A nanobody against a Flavobacterium response regulator receiver domain

The site on this Flavobacterium response regulator receiver domain-containing protein posed a problem of mixed chemistry. Its largely helical surface set methionine, leucine and phenylalanine among acidic and basic side chains, so a binder had to cover nonpolar patches while accommodating both kinds of charge.

Target sequence: MVFYADDDGDDLEVFTDIVSGLGRKVMTFSYGDALISQLKNPPPAAGIIFLDINMPLRSGFDILEEIRAAEHWRDLPVVMLSTSDNPDNVKKCMMLGANFYICKSPNFKKLSQSISRALTINWEVFQPSEKEFFCT

Starting nanobody: DVQLVESGGGVVQPGGSLRLSCVASGYSLRGLLMGWYRQAPGKEREKVAHINPRYITDYADSAKGRFTISRDESKNTVYLQMNSLRPEDTAAYYCRAERLALDLDYWGQGTLVTVSS

Predicted complex (target, then binder):
């Protein structure tokens, strides 16, 4: 199951359309603690997580840190999906232990390609350089 | 609060080895960015190595190939294995734990390493 947390309802709908169009099941959350609550109470379990950074209550940084602090979630693939291309945010996500960073494109085709790439990566063997971590 | 206690420092001859340990209490290291820093007399504190929650490491140029950072979460401990030590490695070595999501950090008291013949 693909999980996605973002407080922007339009982004949640676009993401759902893209992921469903790729033949994958998706569950969306309007804030980070809802995603955490679902992780604590499967089924469904997450196979991959997408996180927006700027969310109310707790940021995507906070949620990522909590996921990596839990022994049984530590190896879950986490992809940051954010409008920010700020290098400091990208590096912070890498240091917190995110697997990948996608800068949201207003172009639907480019956004769909980036999400499709994240869904097809073999996270067990993917060891990106700092440049490969950031998907534009 | 996180308390960090370093140990394993001492006096060693050039070319020797030391293993530094940093034991945390009051909080789990899991999920934190952990690092070793050092400060020689009259110099600023400088990064030696980092290790993130996914075990990705980063080393200062001066440490590459000689030093290895590692973590053992079952013992709540971070290590710095230092090989091929040189007189210029003489410094106080500090453990640092970072809660990056909160922009908070914690420092140990330091352990002294002296490399002299």
């Amino acid at each position: 199951m693909v999980f996605y947390a973002d407080d922007d309802g339009d982004d949640l709908e676009v993401f759902t359309d893209i992921v469903s169009g790729l033949g994958r099941k998706v569950m969306t959350f309007s804030y980070g603690d809802a995603l955490i609550s679902q992780l604590k109470n499967p089924p469904p379990a997450a196979g991959i997580i997408f996180l927006d950074i700027n969310m109310p209550l707790r940021s995507g940084f906070d949620i990522l840190e909590e996921i990596r602090a839990a022994e049984h979630w530590r190896d879950l693939p986490v992809v940051m999906l954010s409008t920010s291309d700020n290098p400091d945010n990208v590096k912070k996500c890498m240091m917190l232990g995110a697997n990948f960073y996608i800068c949201k494109s207003p172009n639907f085709k480019k956004l769909s390609q980036s999400i499709s790439r994240a869904l097809t990566i073999n996270w067990e063997v993917f060891q990106p350089s700092e440049k490969e971590f950031f998907c534009t | 609060d996180v308390q960090l206690v370093e140990s394993g420092g001492g006096v060693v001859q050039p070319g020797g080895s030391l293993r530094l340990s940093c034991v945390a209490s009051g909080y789990s290291l899991r999920g934190l960015l952990m690092g070793w820093y050092r400060q020689a007399p009259g110099k600023e504190r400088e990064k030696v190595a980092h290790i993130n929650p996914r075990y990705i490491t980063d080393y200062a140029d001066s440490a590459k190939g000689r030093f290895t950072i590692s973590r053992d979460e079952s013992k709540n401990t971070v290590y710095l294995q230092m090989n091929s030590l040189r007189p210029e490695d003489t410094a106080a070595y500090y453990c640092r734990a970072e809660r990056l999501a909160l922009d908070l950090d914690y420092w140990g008291q330091g352990t002294l390493v002296t490399v002299s013949s």

Nothing was measured in a laboratory; the structures and the effect of every swap were computed. Residues were numbered sequentially along each chain, not by an antibody scheme. Swaps always refer to the nanobody, and each step was compared with the template, the best design up to that point.

The first step was Tyr55Arg/Leu104Glu. Tyr55 in CDR2 grazed target Arg74, and Leu104 in CDR3 had no lasting contact. Predicted binding was essentially unchanged, and the template stayed. Arg55 sat near the like charge of target Arg74 and Glu104 engaged nothing, while binder Ile56 and Leu100 gained packing on target Gln127 and Lys92, respectively.

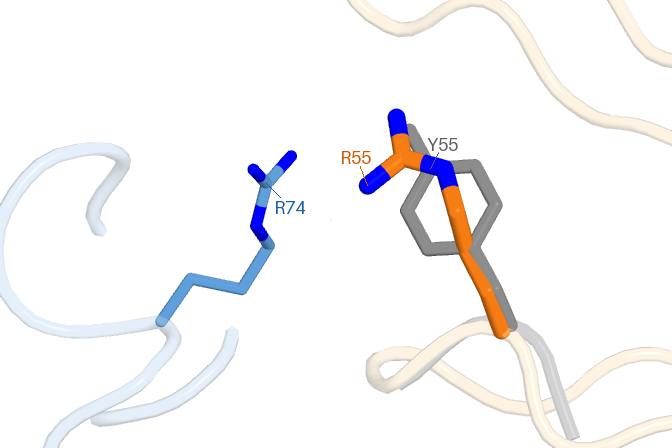
Tyr55Arg beside target Arg74, with the old side chain gray, the new one orange and target residues blue. These views use one predicted model apiece and draw its polar contacts as dashes; the text follows the consensus of the predictions, so the two can differ.

Asn52Gly removed a CDR2 side chain that hydrogen-bonded to the backbone of target Met94 and packed on Met95. The variant was predicted to bind more weakly and was dropped. Glycine kept neither contact, suggesting that the amide helped anchor the loop.

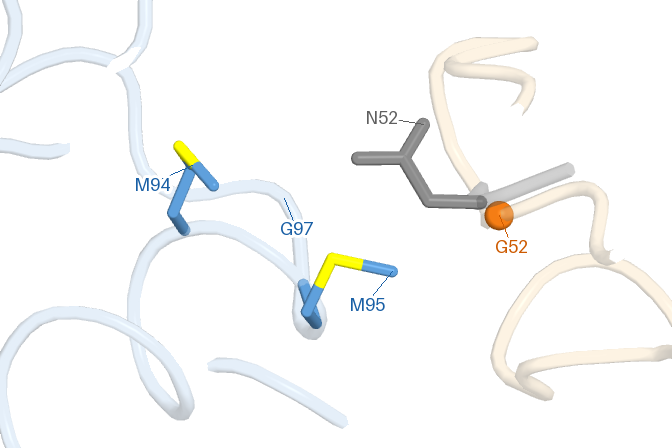
Asn52Gly with target Met94, Met95 and Gly97.

Ala101Tyr changed a CDR3 residue that lay against target Phe61, Asp62 and Glu65, its backbone hydrogen-bonded to Glu65. Predicted binding weakened sharply, and the swap was rejected. The model found no reliable placement for this nanobody, perhaps because a ring could not fit where a methyl group had.

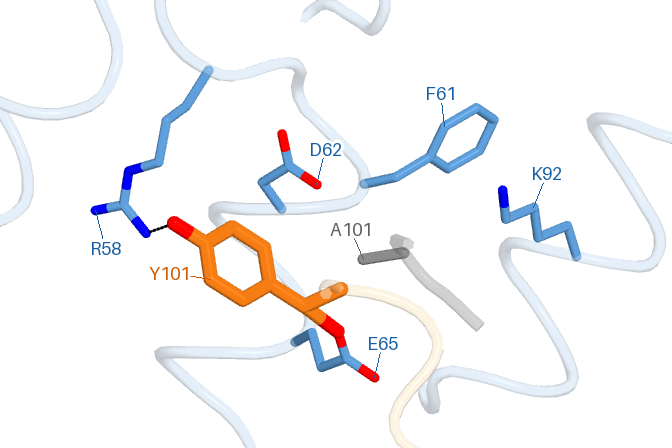
Ala101Tyr with target Arg58, Phe61, Asp62, Glu65 and Lys92.

Asn52Leu again replaced the residue contacting target Met94 and Met95. This design was predicted to bind much more weakly and was set aside. Leucine still packed on Met95 but could not form the hydrogen bond, and binder Pro53 lost contact with target Arg68. Together with the glycine result, this implied that the position needed a polar group, and that nonpolar bulk was worse than a gap.

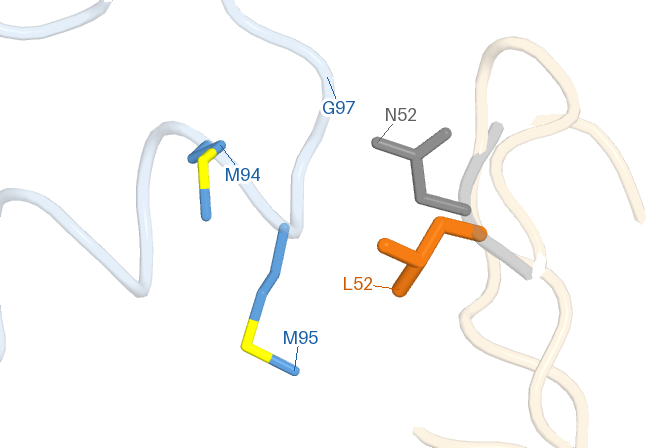
Asn52Leu with target Met94, Met95 and Gly97.

Tyr55Met exchanged the ring that skimmed target Arg74 for a flexible chain. The variant was predicted to bind about as tightly as the template, which was retained. Methionine made equally marginal contact, consistent with a tolerant position at the rim.

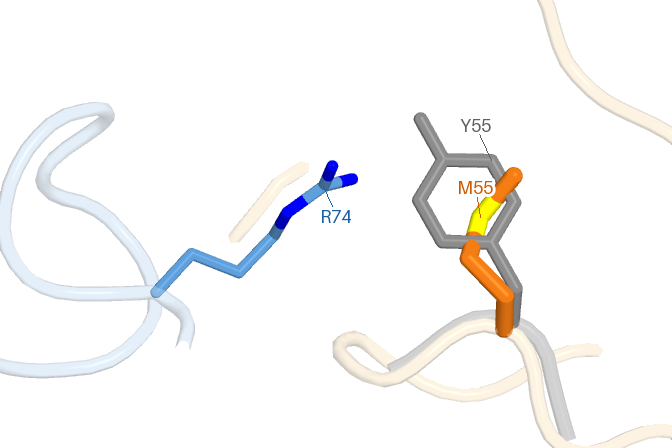
Tyr55Met beside target Arg74.

Arg54Leu altered a CDR2 residue that packed on target Arg68, Gly97 and Asn99, with its positive charge close to that of Arg68. The design was predicted to bind more tightly and became the template. Leucine rested on Arg68 and Gly97, probably preserving useful packing while relieving repulsion.

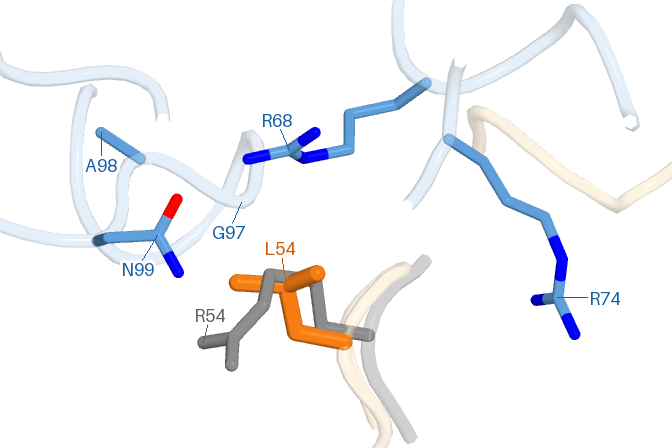
Arg54Leu with target Arg68, Arg74, Gly97, Ala98 and Asn99.

The next step was Gly31Asn/Asp58Val. Gly31 in CDR1 lightly touched target Glu65, Arg68 and Ala69, whereas Asp58 in CDR2 had no persistent partner. Much weaker binding was predicted, and neither swap was kept. No dependable complex emerged. Asparagine may have crowded the target helix, but the two effects could not be separated.

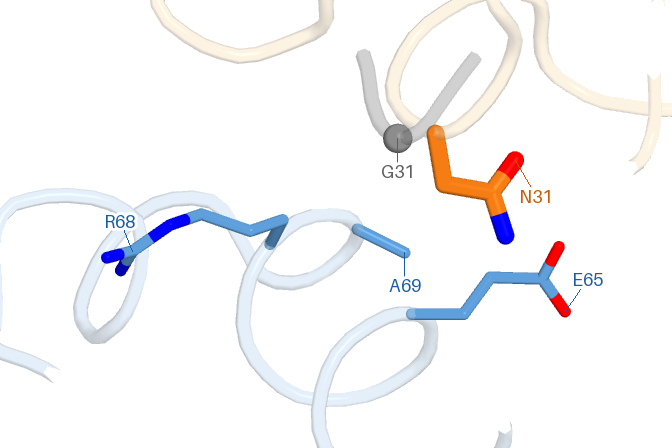
Gly31Asn with target Glu65, Arg68 and Ala69.

Ser28Thr/Tyr55Arg combined a change at a CDR1 serine lacking regular contacts with one at the tyrosine bordering target Arg74. The pair was predicted to bind more tightly, and both swaps entered the template. Thr28 packed on target Ala69, while Arg55 again lay near Arg74. Threonine's added methyl group was a plausible source of the gain, although it was never tested alone.

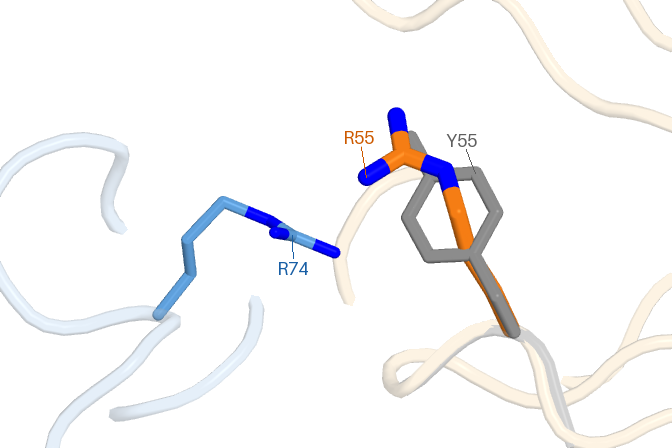
Tyr55Arg, here paired with Ser28Thr, beside target Arg74.

Gly31Tyr placed a ring where glycine had brushed target Glu65, Arg68 and Ala69. The resulting nanobody was predicted to bind far more weakly and was discarded. Tyrosine packed on Glu65 and Ala69, and binder Arg30 gained a hydrogen bond to the Ala69 backbone. However, binder Pro53 lost its packing on target Arg68 and a backbone hydrogen bond to Arg74, and binder Ala101 left target Asp62. The ring appeared to wedge the neighboring loops away.

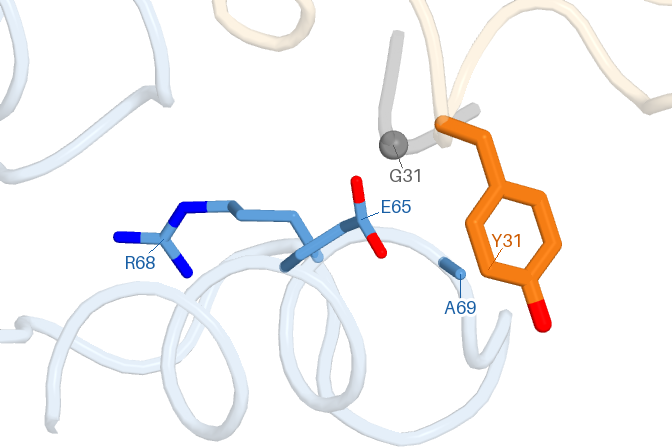
Gly31Tyr with target Glu65, Arg68 and Ala69.

Leu29Ile/Gly31Ala/Leu102Lys followed. Leu29 in CDR1 had no stable contact, Gly31 only skirted the target helix, and Leu102 in CDR3 grazed target Asp62. With all three swaps, the nanobody was predicted to bind more tightly and replaced the template. Ile29 remained unengaged, Ala31 packed on target Glu65, Arg68 and Ala69, and Lys102 formed a salt bridge with Asp62. Elsewhere, binder Pro53 reached target Gly97, binder Ala101 lost target Asp62, and framework Arg71 approached target Arg74. Closer packing and the new charge pair could both have contributed.

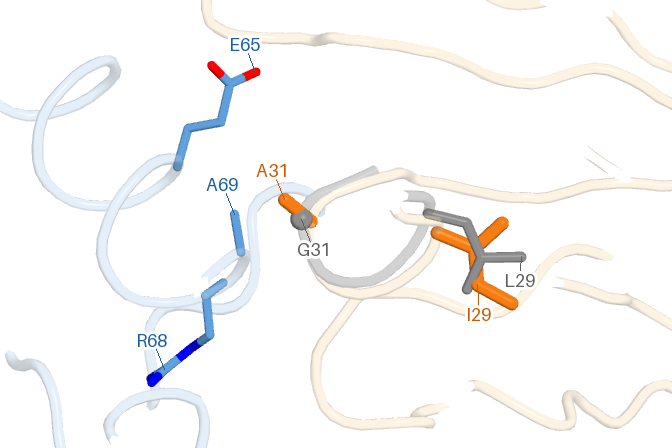
Gly31Ala and Leu29Ile with target Glu65, Arg68 and Ala69.

Ala31Gly removed only the methyl group resting on target Glu65, Arg68 and Ala69. The reversion was predicted to bind more weakly, so alanine stayed. Those contacts became faint again, although binder Ala101 regained target Asp62 and binder Arg71 moved away from target Arg74. This isolated a benefit of alanine, which apparently filled a space too small for tyrosine.

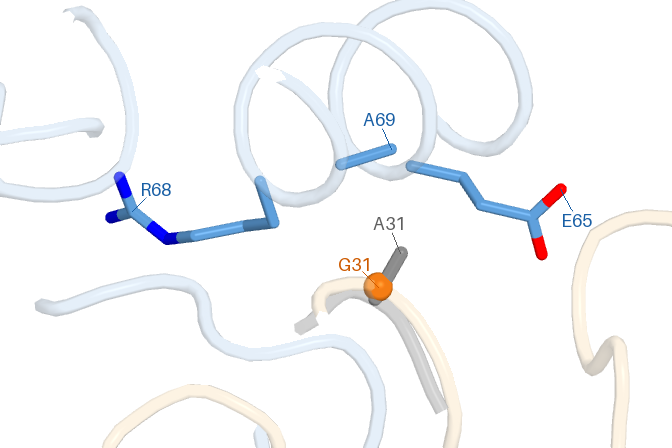
Ala31Gly with target Glu65, Arg68 and Ala69.

Pro53Leu replaced a CDR2 proline that packed on target Arg68, Leu96 and Gly97 and hydrogen-bonded through its backbone to Arg74. A large loss of binding was predicted, and proline was retained. Leucine touched only Arg68 and Leu96, and binder Ala31 lost target Arg68. The compact ring probably held the loop in a shape suited to the site.

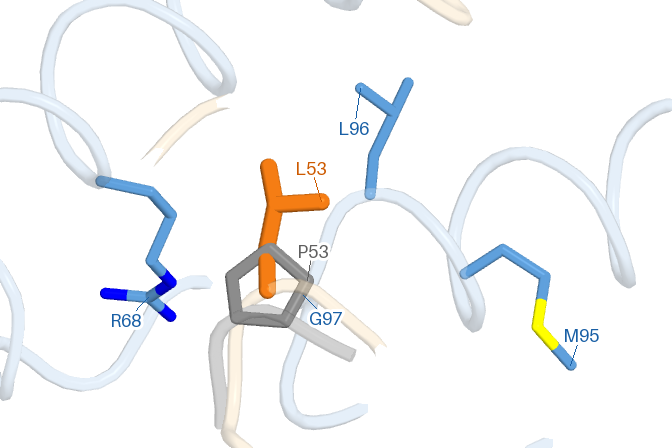
Pro53Leu with target Arg68, Met95, Leu96 and Gly97.

Pro53Thr/Leu100Phe changed the same proline along with a CDR3 leucine, which packed on target Met95 and Leu96 and made a backbone hydrogen bond to Lys92. The double variant was predicted to bind much more weakly and was not kept. Thr53 retained most of proline's contacts and added hydrogen bonds to the target backbone at Leu96 and Gly97. Phe100 packed on target Lys92, Met95 and Leu96 without the hydrogen bond, and binder Asn52 slipped off Met95. Either altered loop shape or aromatic bulk could have been responsible.

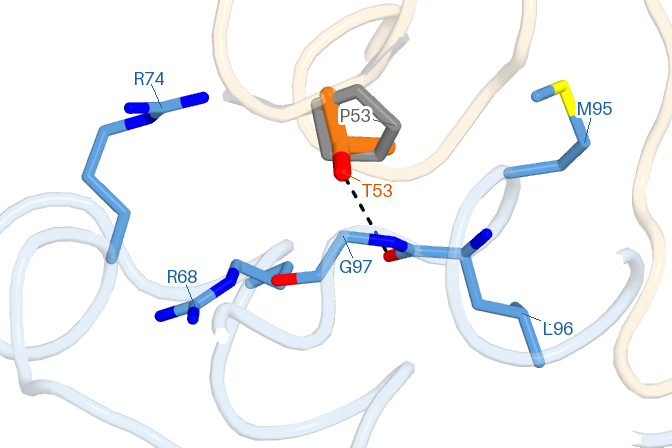
Pro53Thr with target Arg68, Arg74, Met95, Leu96 and Gly97.

Arg30Gln/Leu100Gln/Lys102Arg involved CDR1 and CDR3. Arg30 packed on target Ala69 and formed a salt bridge with Glu71 near the like charge of Arg74; Leu100 covered target Met95 and Leu96; Lys102 paired with target Asp62. Predicted binding fell steeply, leaving the template unchanged. Gln30 hydrogen-bonded to target Arg74 and the backbone of Arg68 and Ala69, while Gln100 and Arg102 kept their predecessors' contacts. Binder Tyr27 gained packing on target Glu65 as Ala31 lost it. The missing Glu71 salt bridge and a polar amide on the nonpolar patch were both possible causes.

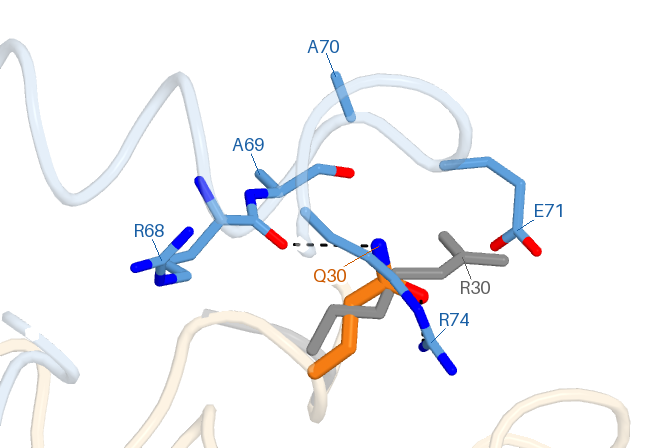
Arg30Gln with target Arg68, Ala69, Ala70, Glu71 and Arg74.

Leu33Ile/Leu100Arg changed two leucines lying on target Met95, one in CDR1 and the CDR3 residue that also contacted target Lys92 and Leu96. This variant was predicted to bind far more weakly and was rejected. Ile33 still touched Met95, but Arg100 kept only Leu96. A positive charge on a nonpolar patch beside Lys92 seemed unsuitable, though an effect of isoleucine could not be excluded.

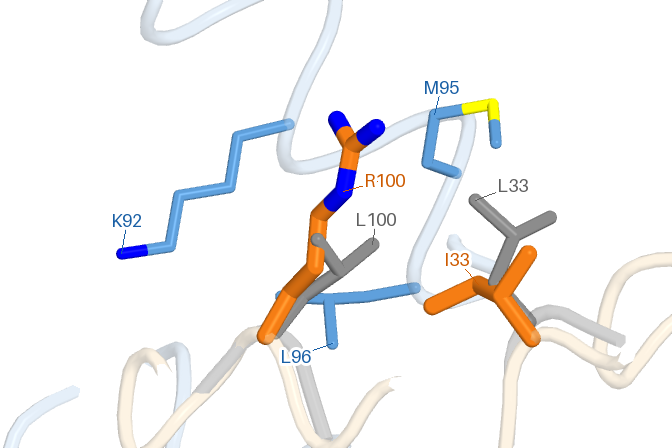
Leu100Arg and Leu33Ile with target Lys92, Met95 and Leu96.

The best design carried Ser28Thr/Leu29Ile/Gly31Ala/Arg54Leu/Tyr55Arg/Leu102Lys. It was predicted to bind far more tightly than the starting nanobody, with a confidently modelled interface.

Final nanobody: DVQLVESGGGVVQPGGSLRLSCVASGYTIRALLMGWYRQAPGKEREKVAHINPLRITDYADSAKGRFTISRDESKNTVYLQMNSLRPEDTAAYYCRAERLAKDLDYWGQGTLVTVSS

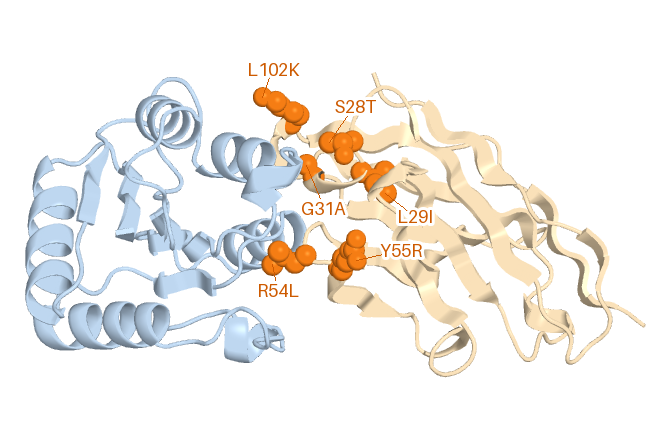
The final complex, with the target pale blue, the nanobody pale orange and side chains differing from the start as orange spheres.

Overall, the predictions favored a close-fitting core bordered by complementary charges. In the binder, that meant alanine at 31 and 101 against the helix bearing target Glu65, Asn52 bonded to the target Met94 backbone, and Pro53 and an uncharged Leu54 beside target Arg68. Binder Leu33 and Leu100 covered target Met95, although swaps there were tested only in combination. Around this core, binder Arg30, Glu73, Arg99, Lys102 and Asp103 paired with target Glu71, Arg74, Glu65, Asp62 and Lys92, respectively, while binder position 55 tolerated varied side chains. The predictions disfavored large rings at binder positions 31 and 101, loss of the amide at 52 or the proline at 53, and a positive charge at 54.